Mutating a minibinder against a fungal ribonuclease H

The target is ribonuclease H from Pezizomycotina, or possibly one domain of it, an enzyme that cuts the RNA strand of RNA–DNA hybrids. Its site combines polar loops, several arginines and a helical patch of aromatic side chains.

Target sequence: MPYKMVFRVDGGCRGNGRPGAIGAAAAVLDTSSGRGYRYMTKELPDYPTPTNQRAELTAIIMALEWALDRYQELNTSPHCFIDIYSDSRYAVDCMNIWTCTWYKNGWVNSRGFEVANRDLLEEAVDLELRVRDELGDLEFHWVPREDNALADKHCNEALDEKARYDSSSSDSDW

The starting binder has 82 residues: SLLEKLEEVLEMVKKYKNEYYEEEVESIIKHVKEEDWEKAYDEIADFFGYLDPSQEDIEESLIDLAEEIKDELLKKVEEQEN

Predicted structure:
């Protein structure tokens, strides 16, 4: 029997590329029973400076890593079908269209400059290739934001926690 | 003049026949009319980042104008913070 994994991901940033920006990513995985879900969140590091696009790519990476981890926990090696849903047209187009070209040309855009977010994109492509090689079929899907509410909720909760923690840490200086 | 620049960008992107470009620019215009500078800045920064990798032959004048708009919106945001 094929093994299915359905992820919904979201990334967000407050301050989008400005000094002091904070970012977070969330991934939601449906349970196999269809009665509930699991989720994970991650804070983006303060450097490189968070952007919405970096947060969305981090969310993709989280889902790919999670798929690999779940596969390693299985007692068998089934063929998997992995679907990853994102409301980021940028992240979905990166994975489905642009990285194929960039992987082959050394990560330069048509203007001869290094592509933005190359570090995360290389990581995402390496994970994608591992998933396709080891697990099976993998698809990235765009969805409108209103159809991604659960991932958005957990992403915003992670952003709220990060913002609260940063304020507390700043105030605690000796 | 910010709205005039954005309306110019909207006309410029129509030649690429990309529904996403038009939708994003229209959203930025909406938020500028509402004086929601933070949302407008957030959107132009994302649009600028998407515009560059999504089209191999993007006109330099479009990139320059989008950058001007982004810089103007950043100033609006910073003025509100102070």
């Amino acid at each position: 029997m094929p093994y299915k994994m359905v992820f919904r991901v979201d990334g967000g940033c407050r301050g989008n590329g400005r000094p002091g920006a904070i970012g977070a990513a969330a991934a939601v995985l449906d349970t196999s029973s269809g009665r509930g879900y699991r989720y994970m969140t991650k804070e983006l590091p303060d450097y490189p400076t968070p952007t919405n696009q970096r947060a969305e790519l981090t969310a993709i990476i989280m889902a790919l890593e999670w798929a690999l981890d779940r596969y390693q926990e299985l007692n068998t090696s089934p063929h998997c079908f992995i679907d990853i849903y994102s409301d980021s047209r940028y992240a979905v187009d990166c994975m489905n269209i642009w990285t194929c070209t960039w992987y082959k040309n050394g990560w330069v855009n048509s203007r001869g400059f290094e592509v933005a977010n190359r570090d995360l994109l290389e990581e995402a492509v390496d994970l994608e290739l591992r998933v396709r090689d080891e697990l099976g079929d993998l698809e990235f899907h765009w969805v409108p934001r209103e159809d991604n509410a659960l991932a958005d909720k957990h992403c915003n909760e992670a952003l709220d926690e990060k913002a609260r923690y940063d304020s507390s840490s700043s105030d605690s200086d000796w | 003049s910010l709205l005039e620049k954005l309306e110019e960008v909207l006309e410029m992107v129509k030649k690429y026949k990309n529904e996403y470009y038009e939708e994003e620019v229209e959203s930025i215009i909406k938020h500028v009319k509402e004086e929601d500078w933070e949302k407008a800045y957030d959107e132009i920064a994302d649009f600028f980042g998407y515009l560059d990798p999504s089209q191999e032959d993007i006109e330099e004048s479009l990139i320059d104008l989008a950058e001007e708009i982004k810089d103007e919106l950043l100033k609006k945001v910073e003025e509100q913070e102070n």

All structures and binding effects here are computed predictions, with no experiments behind them.

At the start, the binder's third helix provides most of the interface. Its D42 and D46 hydrogen-bond to target N16 and N52, while its Y50 lies against target R89, Y90, D93 and W98. The fourth helix reaches target R18 and R111. Each step mutates the running best and is compared with it.

The first step, G49A/P53G, is predicted to strengthen binding greatly. Both positions are in the third helix. The new methyl at 49 rests on target Q53, which glycine only grazed, while position 53 gives up most of its contact with target W98 and W102. Binder D46 gains a side-chain hydrogen bond to target Q53, although two backbone hydrogen bonds disappear. Alanine may steady the helix and removing proline may ease strain, but their contributions cannot be separated. Both are carried forward.

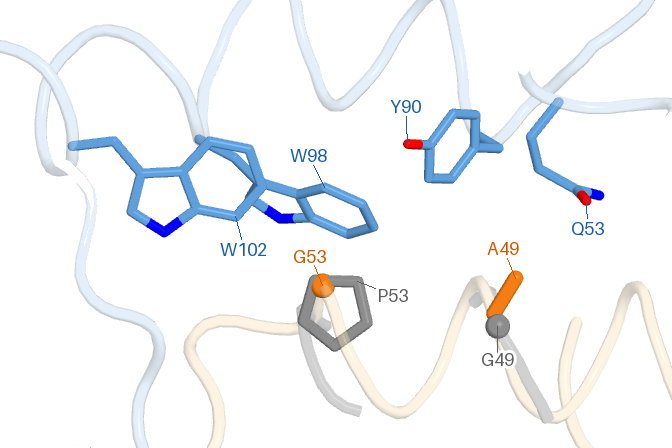
G49A/P53G near target Q53, Y90, W98 and W102, with old side chains gray, new ones orange and target residues blue. Only one of the repeated predictions is pictured each time, with dashes for its possible hydrogen bonds; the text follows the consensus of the predictions, so the two can differ.

G53V/V77D comes out far behind in the prediction and is dropped. Binder G53 lightly touched target W98 and W102, as V77 in the fourth helix did target R18. The variant cannot be placed reliably on the target, so any explanation is tentative: a branched valine might crowd the tryptophans, or aspartate might unsettle its helix.

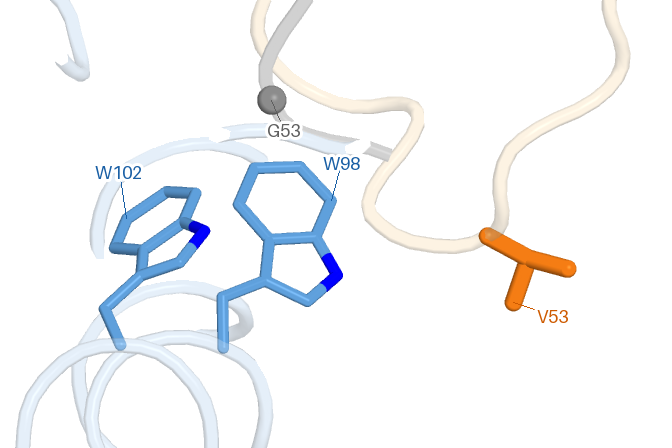
G53V, laid onto the earlier design's pose, beside target W98 and W102.

Y50R/E56P is a much poorer predicted binder, again with no dependable pose. It replaces the ring that lay in the aromatic patch and hydrogen-bonded to target D93 with a positive charge close to target R89. Proline also restricts a binder loop near target S110. Either could be responsible, and neither is kept.

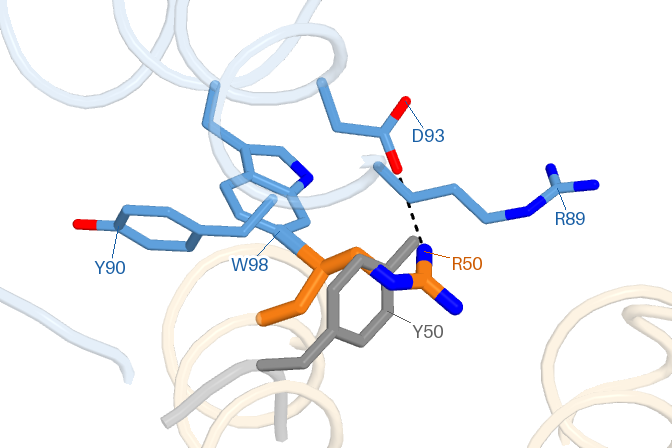
Y50R with target R89, Y90, D93 and W98.

Y41W/A66L is predicted to stabilize the complex. In the third helix, tryptophan keeps tyrosine's contact with target R18 and adds a hydrogen bond to the backbone of target N16. Binder E38 also gains a salt bridge to R18. An indole offers both a broad face for arginine and an NH donor, making it the likelier contributor, since position 66 has no consistent target contact before or after. The pair joins the running best.

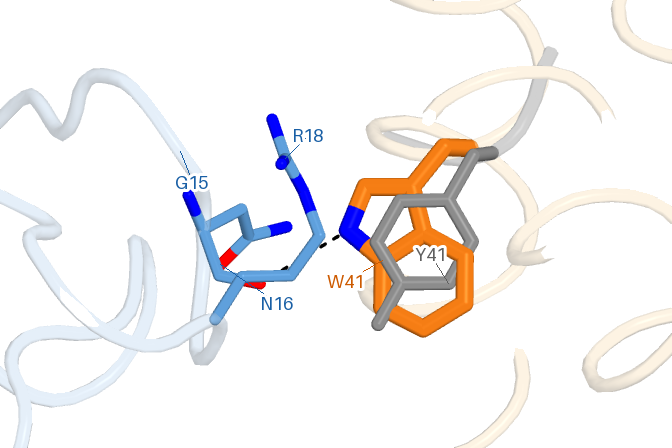
Y41W with target G15, N16 and R18.

With E38F/A45S, predicted binding is about unchanged, and the running best stays. Phenylalanine gives up the salt bridge to target R18 and finds no new partner, while serine at 45 only brushes target N16, as alanine did. That salt bridge therefore seems dispensable.

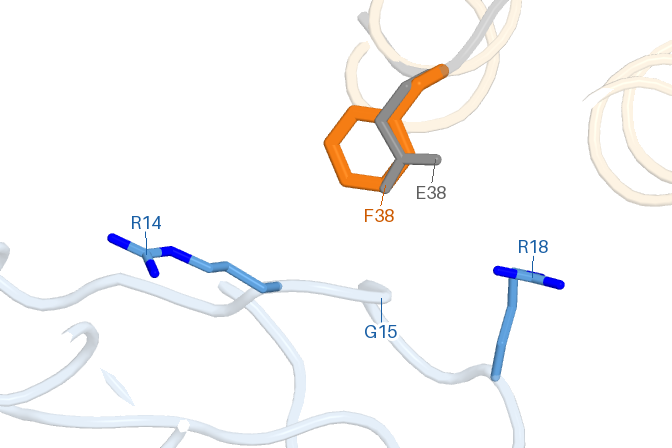
E38F with target R14, G15 and R18.

D52T/V77T is expected to hurt. Threonine at 52 retains a backbone hydrogen bond to target N109, and threonine at 77 trades packing against target R18 for a hydrogen bond. However, binder D46 and A49 lose contacts with target Q53, and Y50 loses its packing against target D93. The third helix may sit less well, perhaps because threonine is a poor helix former. The pair is set aside.

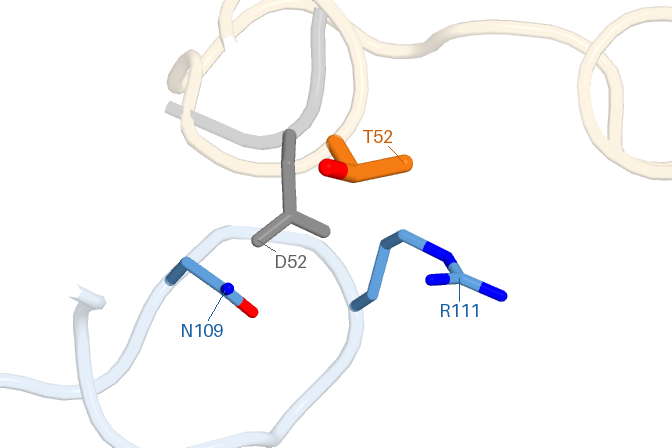
D52T with target N109 and R111.

D42Q/Q55I is predicted to weaken binding sharply and is discarded. Binder D42 made two hydrogen bonds to target N16, whereas the longer, neutral glutamine only skims target C13 and N16. In the binder's loop, isoleucine at 55 touches target W98 and T101 just as glutamine did, so suspicion falls mainly on position 42.

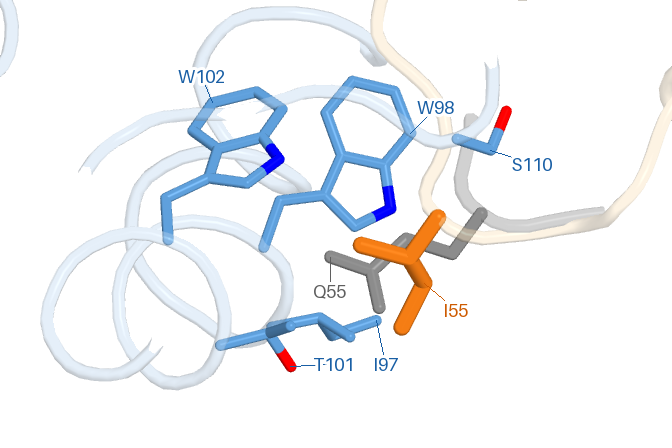
Q55I with target I97, W98, T101, W102 and S110.

D42H, on its own, also comes out far behind in the prediction. Histidine leans on target N16 and hydrogen-bonds to target N52, but the hydrogen bonds to N16 from both binder 42 and binder D46 vanish. A short carboxylate appears to suit this asparagine in a way a bulkier polar ring cannot. Aspartate stays.

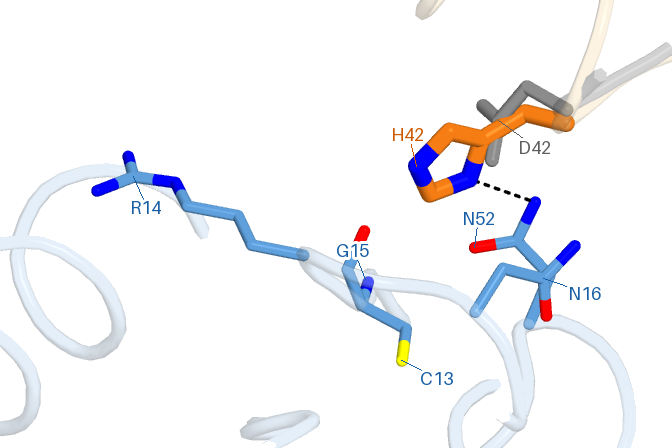
D42H with target C13, R14, G15, N16 and N52.

S54M makes no appreciable difference to the prediction and is not adopted. This binder loop position keeps its backbone hydrogen bond to target S110, an interaction that need not depend on the side chain. Its neighbors pick up contacts with target W98, W102 and V115, without evident benefit.

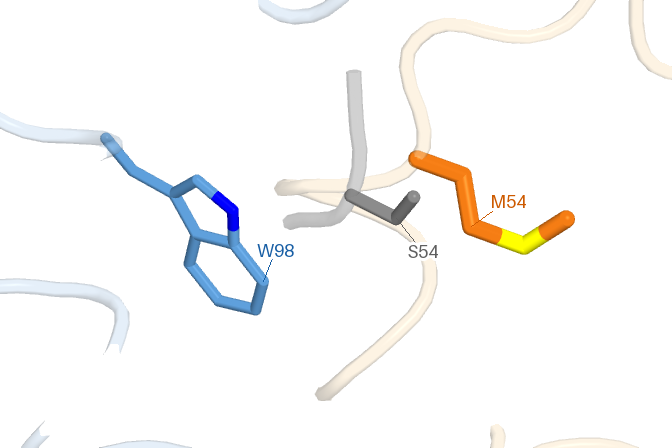
S54M beside target W98.

W41Q/D52N is predicted to destabilize the complex. Glutamine loses tryptophan's packing against target R18 and its hydrogen bond to the N16 backbone. Asparagine at 52 loses the backbone hydrogen bond to target N109 and removes a negative charge near target R111. Both ends of the binder's contact strip seem to loosen, so the cost cannot be assigned to either, and neither mutation is retained.

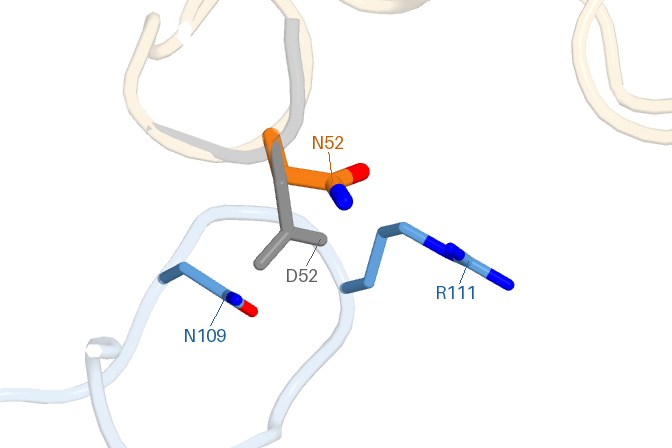
D52N with target N109 and R111.

A45F is a better predicted binder. Alanine, in the third helix, scarcely reached target N16, but phenylalanine spreads over target N16, G17 and T51. The ring probably fills unused space, showing how even a polar loop can offer a packing surface. Although binder D42 loses its backbone hydrogen bond to N16, F45 enters the running best.

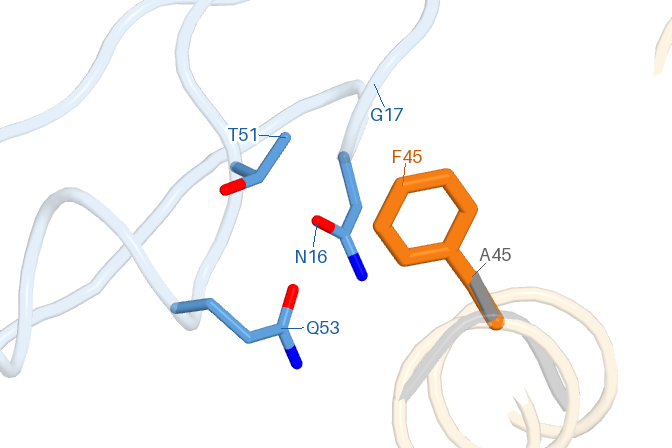
A45F with target N16, G17, T51 and Q53.

F45P/G53S is expected to hurt badly and is rejected. Proline keeps contact with target N16 but abandons G17 and T51, and binder D42 exchanges its side-chain hydrogen bond to N16 for a backbone one. Serine at 53 sits closer against target W98 and W102. Proline distorting the helix is a plausible cause, though crowding at 53 may contribute.

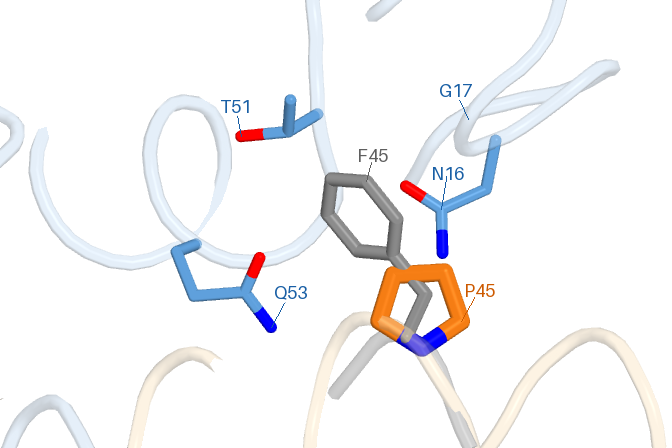
F45P with target N16, G17, T51 and Q53.

F45L/Y50I comes out roughly level in the prediction, leaving the running best in place. Leucine retains only target N16 and isoleucine only target W98, while binder D46 loses its hydrogen bonds to target N16 and N52. New contacts from binder A49 to target Y90, and from binder D52 to target W102 and N109, may compensate, but the contacts do not fully explain this tolerance.

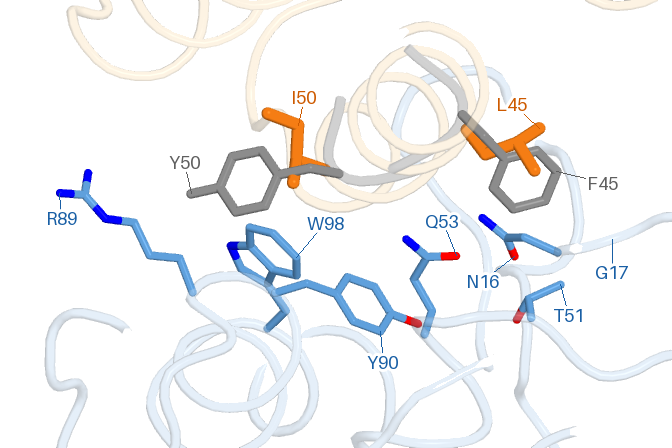
F45L/Y50I with target N16, G17, T51, R89, Y90 and W98.

S54W leaves predicted binding much as it was and is not kept. Serine's contact with target W98 gives way to a backbone hydrogen bond with target S110, and the large ring adds no packing of its own. Gains and losses elsewhere, including loss of binder D52's salt bridge to target R111, seem to cancel.

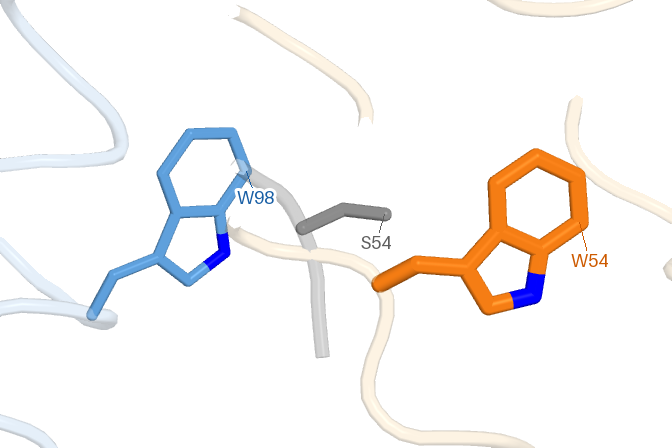
S54W beside target W98.

Q55N/D71N is expected to neither help nor hurt, so the running best stands. Shortening binder residue 55 turns its packing against target T101 into several glancing contacts, and position 71 in the fourth helix has no lasting target contact in either form. Neither original side chain appears essential.

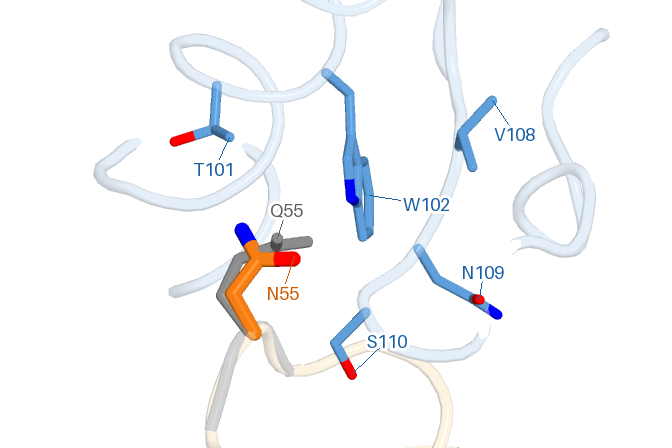
Q55N with target T101, W102, V108, N109 and S110.

D42P/A49G is predicted to destabilize the complex severely and is dropped. Proline removes the hydrogen bond to target N16, glycine gives up the packing against target Q53, and binder D46 now bonds to Q53 through backbone instead. Both substitutions also tend to weaken helices, so direct contacts and their supporting structure may suffer together.

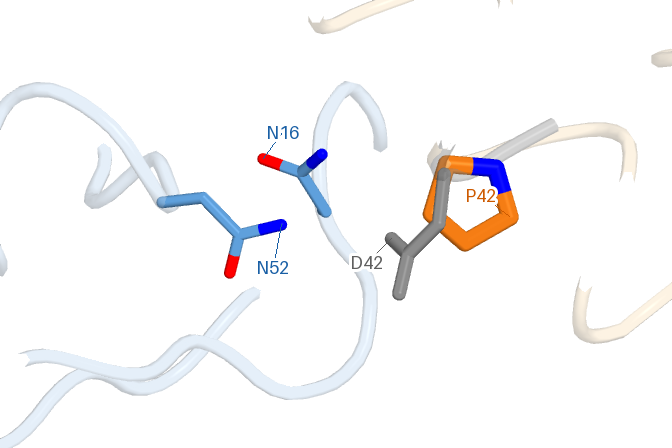
D42P with target N16 and N52.

L74Y is about as good a predicted binder as the running best and does not replace it. From the fourth helix, either side chain lies against target R18, suggesting that leucine already supplies enough surface there.

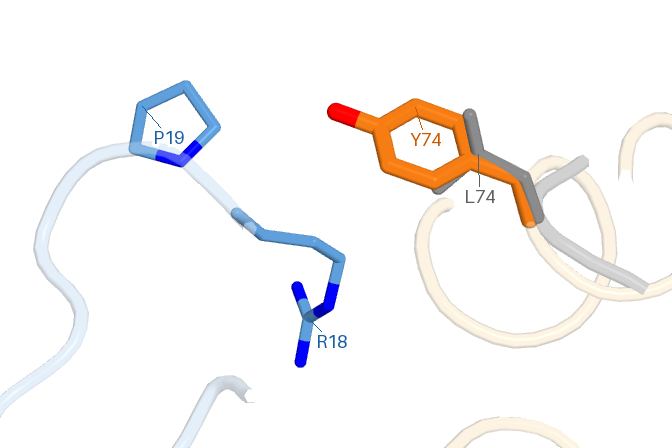
L74Y with target R18 and P19.

Y50M has little net effect on predicted binding, and tyrosine stays. Methionine still contacts target Y90 and W98 but loses R89 and the hydrogen bond to D93. Binder A49 and D52 gain contacts, though D52 loses its salt bridge to target R111. Hydrophobic contact with W98 seems to matter more here than tyrosine's hydroxyl.

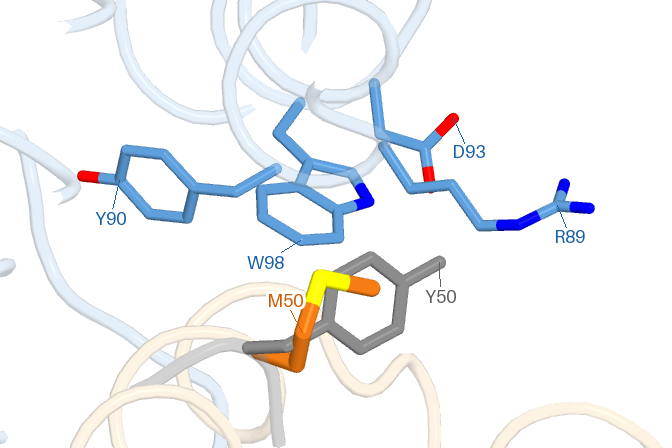
Y50M with target R89, Y90, D93 and W98.

The best design overall carries Y41W/A45F/G49A/P53G/A66L. It is a far better predicted binder than the start, and its interface is modelled with confidence.

Final sequence: SLLEKLEEVLEMVKKYKNEYYEEEVESIIKHVKEEDWEKAWDEIFDFFAYLDGSQEDIEESLIDLLEEIKDELLKKVEEQEN

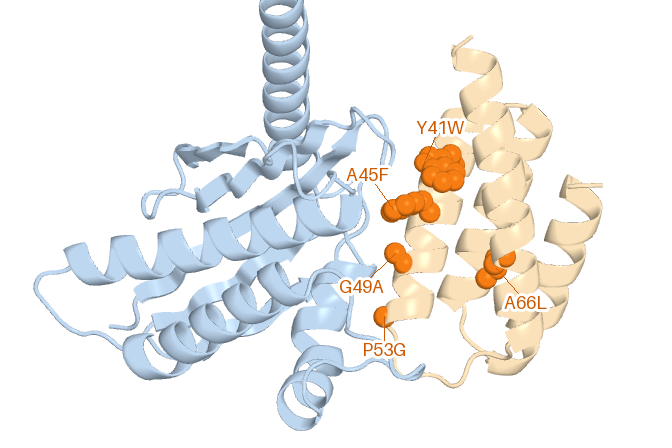
The final complex, with the target pale blue, the binder pale orange and side chains that differ from the start as orange spheres.

For this target, the predictions favor an intact third helix running from the target's N16–R18 loop to its aromatic patch. The clearest preference is for aspartate at binder position 42, hydrogen-bonded to target N16, with binder D46 alongside reaching target N16, N52 and Q53. Around them, the favored residues are tryptophan at 41 against target R18 and a large hydrophobic side chain at 45, such as phenylalanine. Alanine at 49 and glycine at 53 are favored as a pair, and position 50 appears to need a hydrophobic side chain against target W98, though not necessarily an aromatic one.

Binder positions 38, 54, 71 and 74 tolerate the mutations tried, as does 55 with asparagine, but offer no predicted gain. The predictions argue against replacing D42. With less certainty, because these mutations came in pairs, they also disfavor proline within the third helix or the following loop, arginine at 50, larger residues at 53, glutamine at 41, polar residues at 77 and loss of aspartate at 52.